# Mutating an antibody against a TonB C-terminal domain

The antibody covers a patch of a TonB C-terminal domain-containing protein where β-strands lie beside a helical stretch. Hydrophobic side chains and an accessible strand edge occupy the middle, bordered by arginines and lysines.

Target sequence: MQKVNHVKKNQFLNQIRGKINRNKTYPRIAQRRRMQGTVNVRFTILSNGQVSNIFLRGKKVFYSSARNAVKKAFPINVKHVPFSLPTTVNLTLHYQLR

Starting Fv: VH: QVQLQESGPGLVKPSETLSLTCTVSGGSVSSSRYSWGWIRQPPGKGLEWIGSIAPGFPNVYNPSLKSRVTISVDTSKNQFSLKMNSMTAADTAVYYCARGFALETDDVYDFDPPPFDYWGQGTLVTVSS VL: QSALTQPPSVSGAPGQRVAISCTGSSASIRSGDGVHWYQQLPRTAPKLLIYGNNKRASGVPDRFSGSQSGTSASLVITGLQPEDEADYFCQSSSEDDDDPVFGTGTKVTVL

Folding the sequences together gives this model.
Amino acid sequence: MQKVNHVKKNQFLNQIRGKINRNKTYPRIAQRRRMQGTVNVRFTILSNGQVSNIFLRGKKVFYSSARNAVKKAFPINVKHVPFSLPTTVNLTLHYQLR
Amino acid sequence: QVQLQESGPGLVKPSETLSLTCTVSGGSVSSSRYSWGWIRQPPGKGLEWIGSIAPGFPNVYNPSLKSRVTISVDTSKNQFSLKMNSMTAADTAVYYCARGFALETDDVYDFDPPPFDYWGQGTLVTVSS
Amino acid sequence: QSALTQPPSVSGAPGQRVAISCTGSSASIRSGDGVHWYQQLPRTAPKLLIYGNNKRASGVPDRFSGSQSGTSASLVITGLQPEDEADYFCQSSSEDDDDPVFGTGTKVTVL
Repeated sequence: MQKVNHVKKNQFLNQIRGKINRNKTYPRIAQRRRMQGTVNVRFTILSNGQVSNIFLRGKKVFYSSARNAVKKAFPINVKHVPFSLPTTVNLTLHYQLR
Repeated sequence: QVQLQESGPGLVKPSETLSLTCTVSGGSVSSSRYSWGWIRQPPGKGLEWIGSIAPGFPNVYNPSLKSRVTISVDTSKNQFSLKMNSMTAADTAVYYCARGFALETDDVYDFDPPPFDYWGQGTLVTVSS
Repeated sequence: QSALTQPPSVSGAPGQRVAISCTGSSASIRSGDGVHWYQQLPRTAPKLLIYGNNKRASGVPDRFSGSQSGTSASLVITGLQPEDEADYFCQSSSEDDDDPVFGTGTKVTVL
């Protein structure tokens, strides 16, 4: 397998973040209480494009939203992944009011 | 089975930096389900969480101590360490290292707040001239 | 990071029941948060007793039980024994963050 440069990997991770962000919902209680924050997410993308080993750390009110957003972004099409699988990915989800 | 052991100086002069190391045996500091924390206890008083490190996550620190605390990991030695700058007499305490474990909800794990299931024996650090 | 409030001491005779409360005086124990409990025997490290409100850690006798209701948590010791004389600490998260916060501690005295 050919080693992928950081530009292609970062572009793919941004597409994953975009897919996950489309799945986010703002929890009603967080909206009522004007809460904002982040959730750090670690997960493993498997060779078959499924996700496993999802770990969360951050603002607890957003955990249910973050969990569901990550789960709904998978499976992915592995033909387009520009790096070897399985791999562990770390992402930060941002929850901001407008 | 898992054992944690603190090591470092028992006496620190005011304004100096405390450096402690926790050696882990019977398990790995790189294990994905665990966090590794430092907790202190002033003599005759309660427990205060200092900070924690978990693989793949930013370090987290007690906000009241954050400006002078650094936690690091050395995976080759299976150790994690605490540095605390600008020590004063108020920092005199028994310092513990401890293992926290992630809790599961719907096949997803989190460290909020992790229970600490293994503790070192503790090391007394006295800050005195 | 405010501490969770516990009574400073409780006491009981052997065989009696004691209960230890854990309350957020400046912040509530939040719904869905796990409360953990630790026993600290004199001059030893804390030992995990209860995690996730009501789950006993390995090797912990069933005379120790935990519960959470509303903004408060409780550790109950039934059939109190002399070896239960120790300090007990609850743990939850801070109000706005996921940081560990310990209770003020309760000394259990066996009469």

Numbering runs sequentially along each chain rather than following an antibody scheme, and antibody residues are marked heavy or light. All structures and binding effects here are computed, not measured.

In the starting model, heavy Tyr109 of CDR-H3 pairs its backbone with target Ile54 and Leu56, while heavy Phe57 of CDR-H2 lies across the strands. The light chain reaches target Lys59 and Lys60. Each round mutates the baseline, meaning the best design so far.

## Round 1: heavy P58A

In silico, heavy P58A lowers predicted affinity relative to the baseline. This CDR-H2 proline rests against target Asn40, whereas alanine gives up that contact and only grazes target Arg57. The ring may also help shape the loop, and the proline stays.

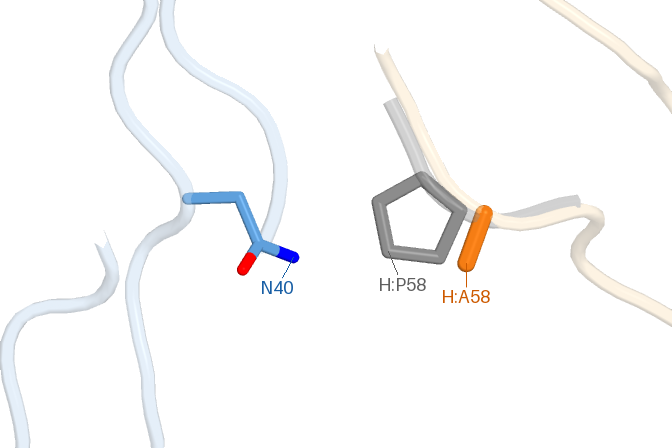
Heavy P58A beside target Asn40, with the old side chain in gray, the new one in orange and target residues in blue. In every panel, a dashed line is a polar contact in that particular model; the text goes by what most predictions agree on, which may be fewer bonds.

## Round 2: heavy D107S

In simulations of the complex, the heavy D107S variant is predicted to bind more favorably, and it becomes the baseline. Both aspartate and serine merely brush target Lys71, so the local contacts explain little. Elsewhere, heavy Phe111 gains packing against target Arg57, although light Arg30 approaches the like charge of target Lys60. Serine may let CDR-H3 settle better.

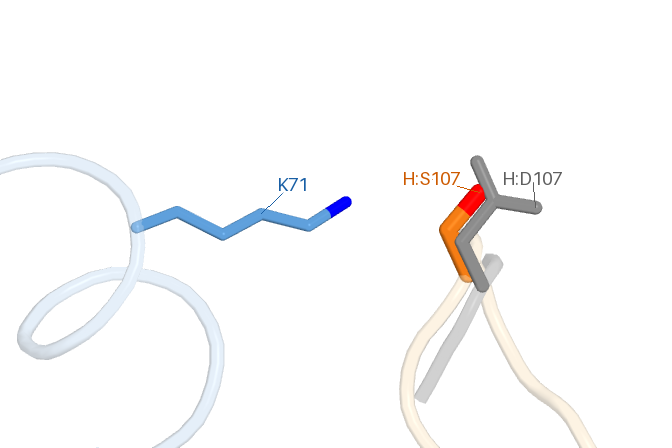
Heavy D107S with target Lys71.

## Round 3: light D97L

Adding light D97L is predicted to weaken binding, so it is dropped. The CDR-L3 aspartate makes marginal contact with target Lys59, while leucine finds no lasting partner, and heavy Ser32 comes off target Phe55. An acid probably suits this positive rim better than an unpaired hydrophobic group.

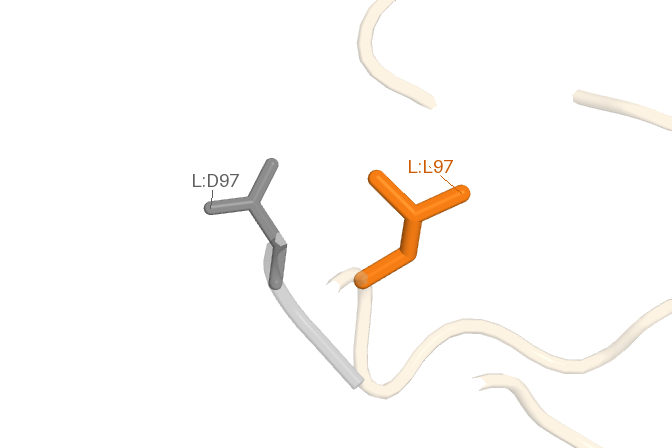
Light D97L, with no target residue near enough to be drawn.

## Round 4: heavy Y109E

Next comes heavy Y109E, which diminishes predicted binding. Tyrosine lies against target Phe55 and makes backbone hydrogen bonds with target Ile54 and Leu56. Glutamate instead forms a salt bridge to target Arg67, and the pose shifts.

Heavy Leu103 now pairs with target Leu56 and heavy Glu104 meets target Phe55, but heavy Ser32, Phe57 and Pro58 each lose a contact. The new arrangement apparently does not repay those losses, and tyrosine stays.

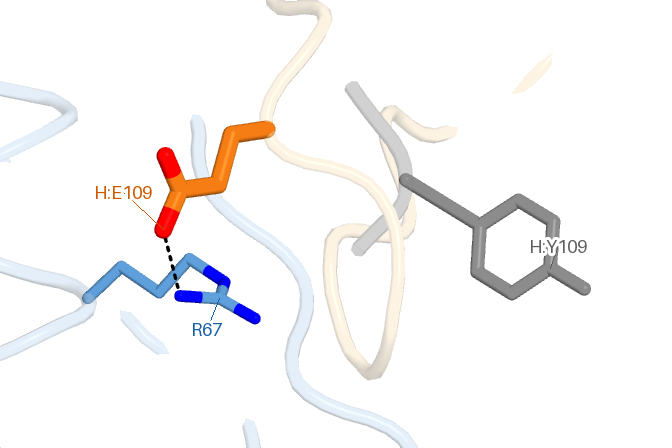
Heavy Y109E with target Arg67, the old binder superimposed on the new pose.

## Round 5: heavy F57M

Following heavy F57M, computed binding is reduced. Phenylalanine spans target Asn40, Arg42, Phe55, Leu56 and Arg57, and methionine lets go of Arg42 and Leu56. A flexible chain seems to cover these strands less well than a flat ring. Light Asp97 gains a salt bridge to target Lys59, but the baseline stands.

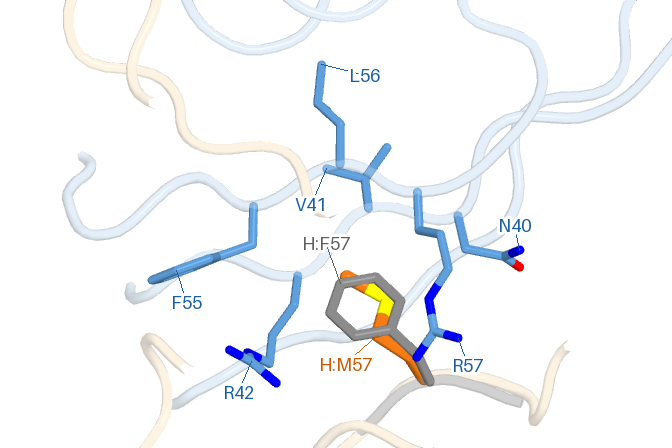
Heavy F57M among target Asn40, Val41, Arg42, Phe55, Leu56 and Arg57.

## Round 6: heavy T105S

With heavy T105S, the modelled antibody appears to bind less tightly. The CDR-H3 threonine leans on target Arg67 and shares a backbone hydrogen bond with it, whereas serine hardly reaches it. Heavy Pro58 also loses a backbone hydrogen bond to target Arg57. Threonine stays, its extra methyl probably supplying both packing and conformational restraint.

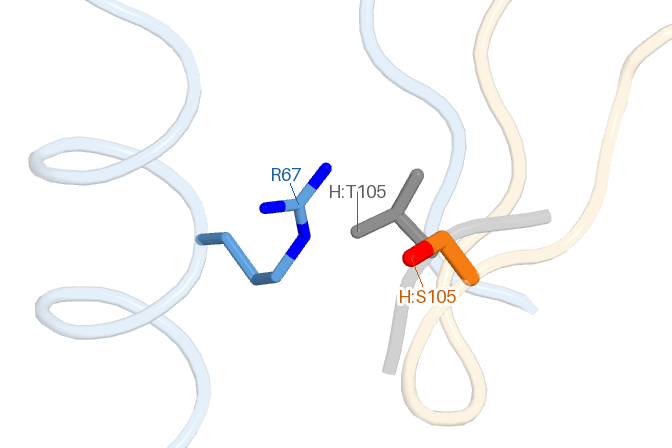
Heavy T105S with target Arg67.

## Round 7: heavy S52W

In silico, predicted affinity falls far below the baseline with heavy S52W. The CDR-H2 serine scarcely contacts target Arg57, and tryptophan packs against it. However, heavy Phe111 loses its hold on that arginine, and light Asp33 loses its salt bridge to target Lys60. The bulky indole seems to displace more useful interactions, so serine stays.

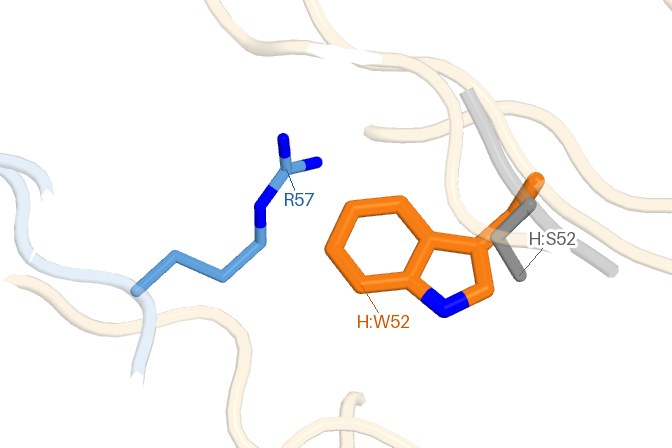
Heavy S52W with target Arg57.

## Round 8: heavy Y109L

In simulation, the heavy Y109L variant is predicted to bind far less favorably, and it is set aside. Leucine preserves the backbone pairing with target Ile54 and Leu56 and the packing against target Phe55. The losses lie elsewhere: heavy Ser32 leaves target Phe55, and backbone hydrogen bonds disappear between heavy Pro58 and target Arg57 and between heavy Phe111 and target Leu56. Together with the glutamate result, this suggests that tyrosine organizes the surrounding interface.

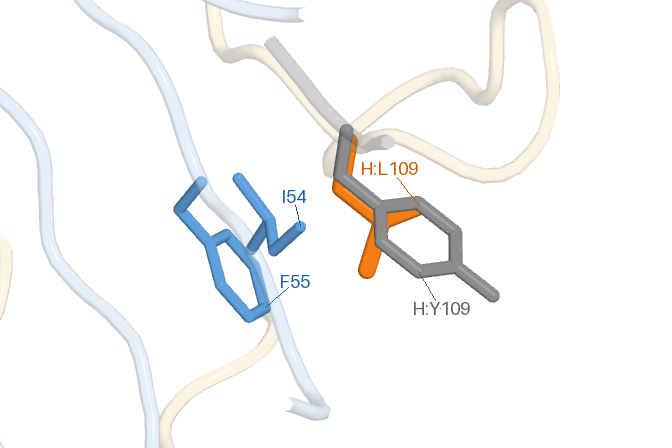
Heavy Y109L with target Ile54 and Phe55.

## Round 9: heavy V108F

Adding heavy V108F is expected to make binding weaker. This CDR-H3 valine sits between strand and helix, against target Ile54, Leu56 and Arg67. Phenylalanine keeps those partners and adds target Lys71, but heavy Ser32, Phe57 and Thr105 lose packing against target Phe55, Leu56 and Arg67, respectively. The ring may wedge the surfaces apart, and valine is retained.

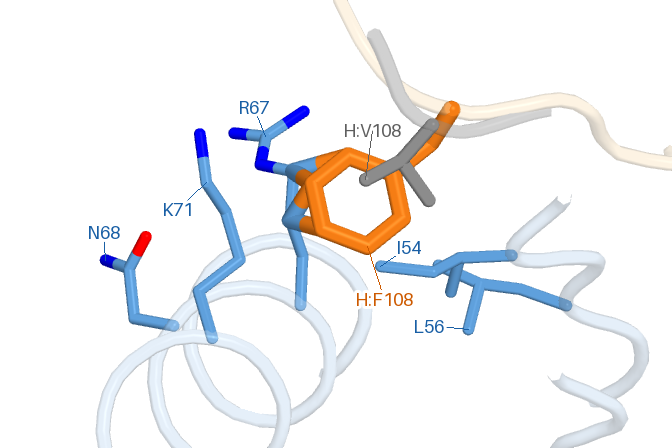
Heavy V108F among target Ile54, Leu56, Arg67, Asn68 and Lys71.

## Round 10: heavy D112G

Next comes heavy D112G, which enhances predicted binding and joins heavy D107S in the baseline. The aspartate presses against target Lys60 and Tyr63, while glycine only skims them. With no new contact to explain the gain, one possibility is that partly burying the carboxylate costs more than it returns. Glycine may also relax the CDR-H3 backbone.

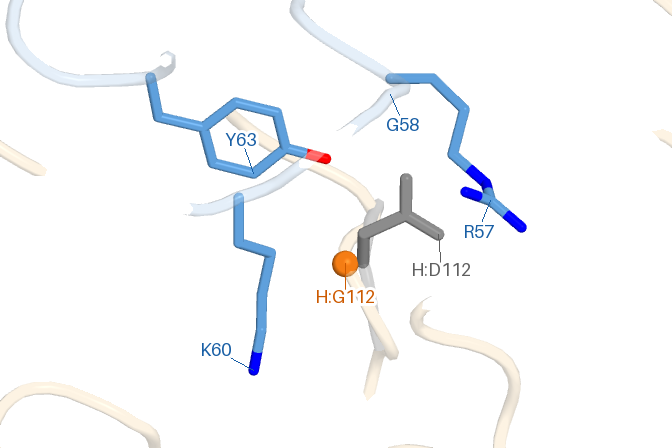
Heavy D112G with target Arg57, Gly58, Lys60 and Tyr63.

## Round 11: heavy V108M

Following heavy V108M, modelled binding is reduced. In the current baseline, valine touches target Ile54, Leu56, Arg67 and Lys71. Methionine exchanges target Ile54 and Lys71 for Tyr63. Both larger replacements have now fared worse, which suggests that a compact branched side chain fits here, and valine stays.

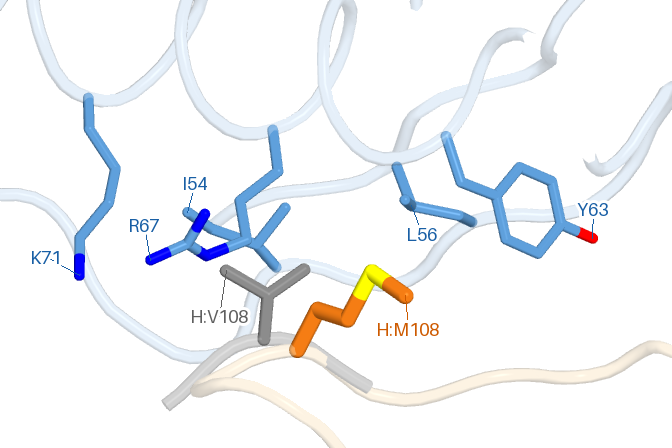
Heavy V108M among target Ile54, Leu56, Tyr63, Arg67 and Lys71.

## Round 12: heavy F57M

With heavy F57M, now tried on the updated baseline, the modelled antibody appears to bind far less tightly. Methionine holds only target Asn40 and Phe55, losing Arg57 this time as well as Arg42 and Leu56. That narrower footprint may account for the larger penalty. Phenylalanine stays.

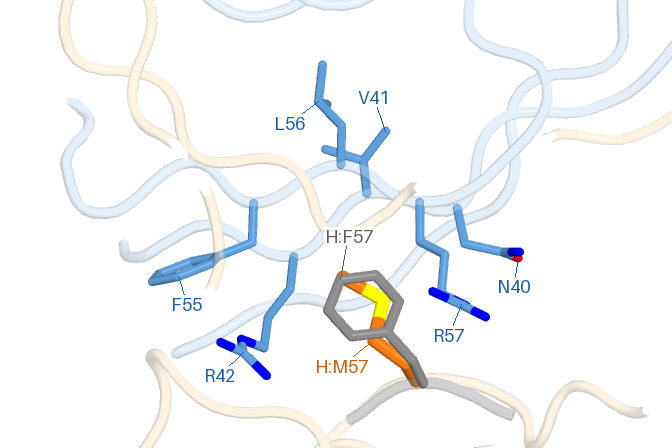
Heavy F57M with target Asn40, Val41, Arg42, Phe55, Leu56 and Arg57.

## Round 13: light S93L

In silico, light S93L brings a decline in predicted affinity. The CDR-L3 serine hydrogen-bonds to target Lys60, whereas leucine has no hydroxyl and only grazes it. Heavy Thr105 also loses its backbone hydrogen bond to target Arg67. New salt bridges, from heavy Asp110 to target Lys60 and light Asp98 to target Lys59, apparently fail to compensate, and the baseline stands.

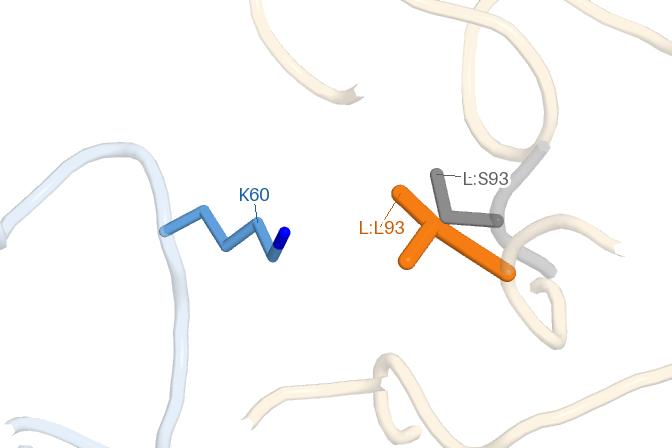
Light S93L with target Lys60.

## Round 14: heavy F57S

In simulations, the heavy F57S variant is predicted to bind far less favorably, and it is discarded. No reliable pose emerges, so its contacts cannot be described. Serine is presumably too small and polar to replace a ring that stretches across the target strands.

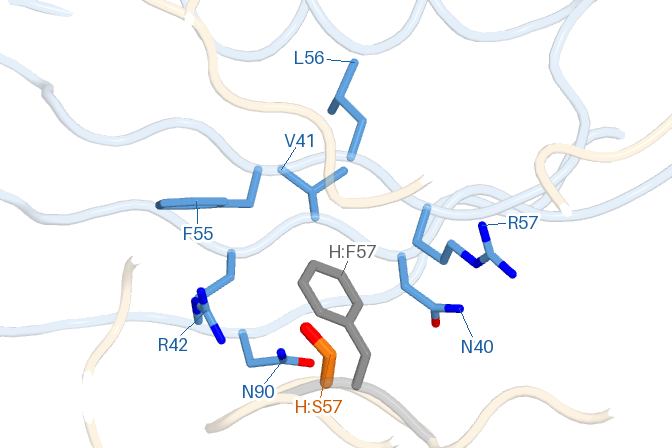
Heavy F57S with target Asn40, Val41, Arg42, Phe55, Leu56, Arg57 and Asn90.

## Round 15: heavy G112K

Adding heavy G112K is predicted to loosen binding, so glycine stays. Lysine restores packing against target Lys60 and Tyr63 but brings a positive charge near target Arg67, and heavy Phe57 comes off target Leu56. Heavy Asp110 gains a salt bridge to target Arg67, and light Ala27 and Ser94 gain backbone hydrogen bonds to target Lys60. Since glycine outperforms both an acid and a base, small size or backbone freedom may matter more than the sign of the charge.

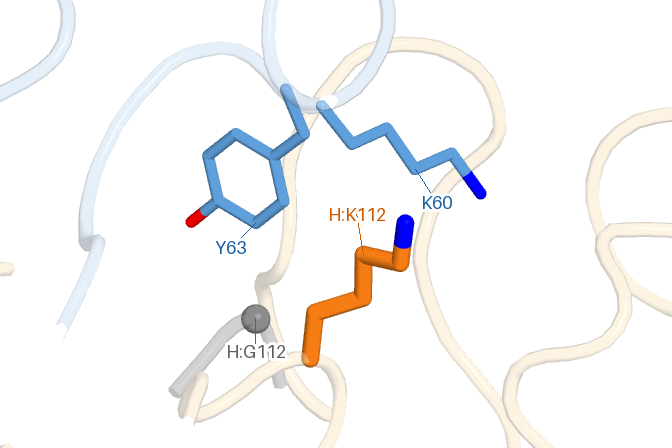
Heavy G112K with target Lys60 and Tyr63.

## The resulting design: heavy D107S/D112G

The best design overall carries heavy D107S/D112G, both in CDR-H3. Its predicted binding is far better than that of the starting antibody, with moderate confidence in the modelled interface.

Final Fv: VH: QVQLQESGPGLVKPSETLSLTCTVSGGSVSSSRYSWGWIRQPPGKGLEWIGSIAPGFPNVYNPSLKSRVTISVDTSKNQFSLKMNSMTAADTAVYYCARGFALETDSVYDFGPPPFDYWGQGTLVTVSS VL: QSALTQPPSVSGAPGQRVAISCTGSSASIRSGDGVHWYQQLPRTAPKLLIYGNNKRASGVPDRFSGSQSGTSASLVITGLQPEDEADYFCQSSSEDDDDPVFGTGTKVTVL

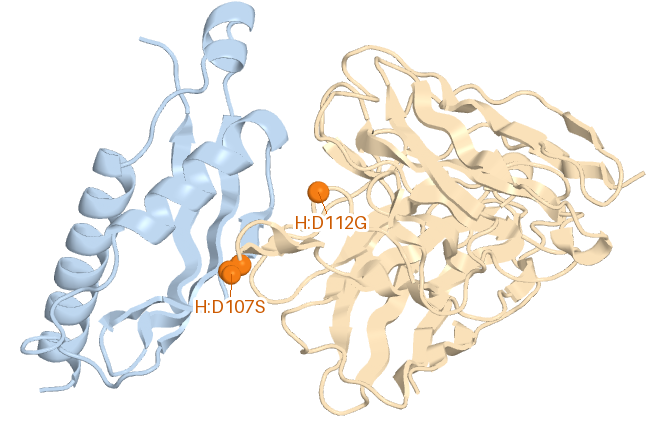
The final complex, with the target in pale blue, the antibody in pale orange and heavy D107S/D112G as orange spheres.

## What this target wants from a binder

The predictions favor a CDR-H3 that pairs with the target's strand edge, through the backbone of heavy Tyr109 at target Ile54 and Leu56 and that of heavy Phe111 at Leu56. Both residues also pack against target Phe55, as does heavy Phe57. Aromatic side chains are preferred at heavy 57 and 109, where every replacement tried fares worse. Toward the helix, the models favor compact β-branched residues: valine at heavy 108 and threonine at heavy 105.

At the basic rim, they favor well-placed polar partners, with light Asp33 and Ser93 at target Lys60 and light Asp96 and Asp97 near target Lys59. Yet a positive surface does not reward every acid. Serine at heavy 107 and glycine at heavy 112 each improve predicted binding by replacing an aspartate that forms no salt bridge to the target.

The predictions argue against added bulk at heavy 52, 108 and 112, leucine at light 93 and 97, and alanine in place of heavy Pro58. Several of these mutations gain contacts while disturbing established ones, so each is best judged across the whole interface.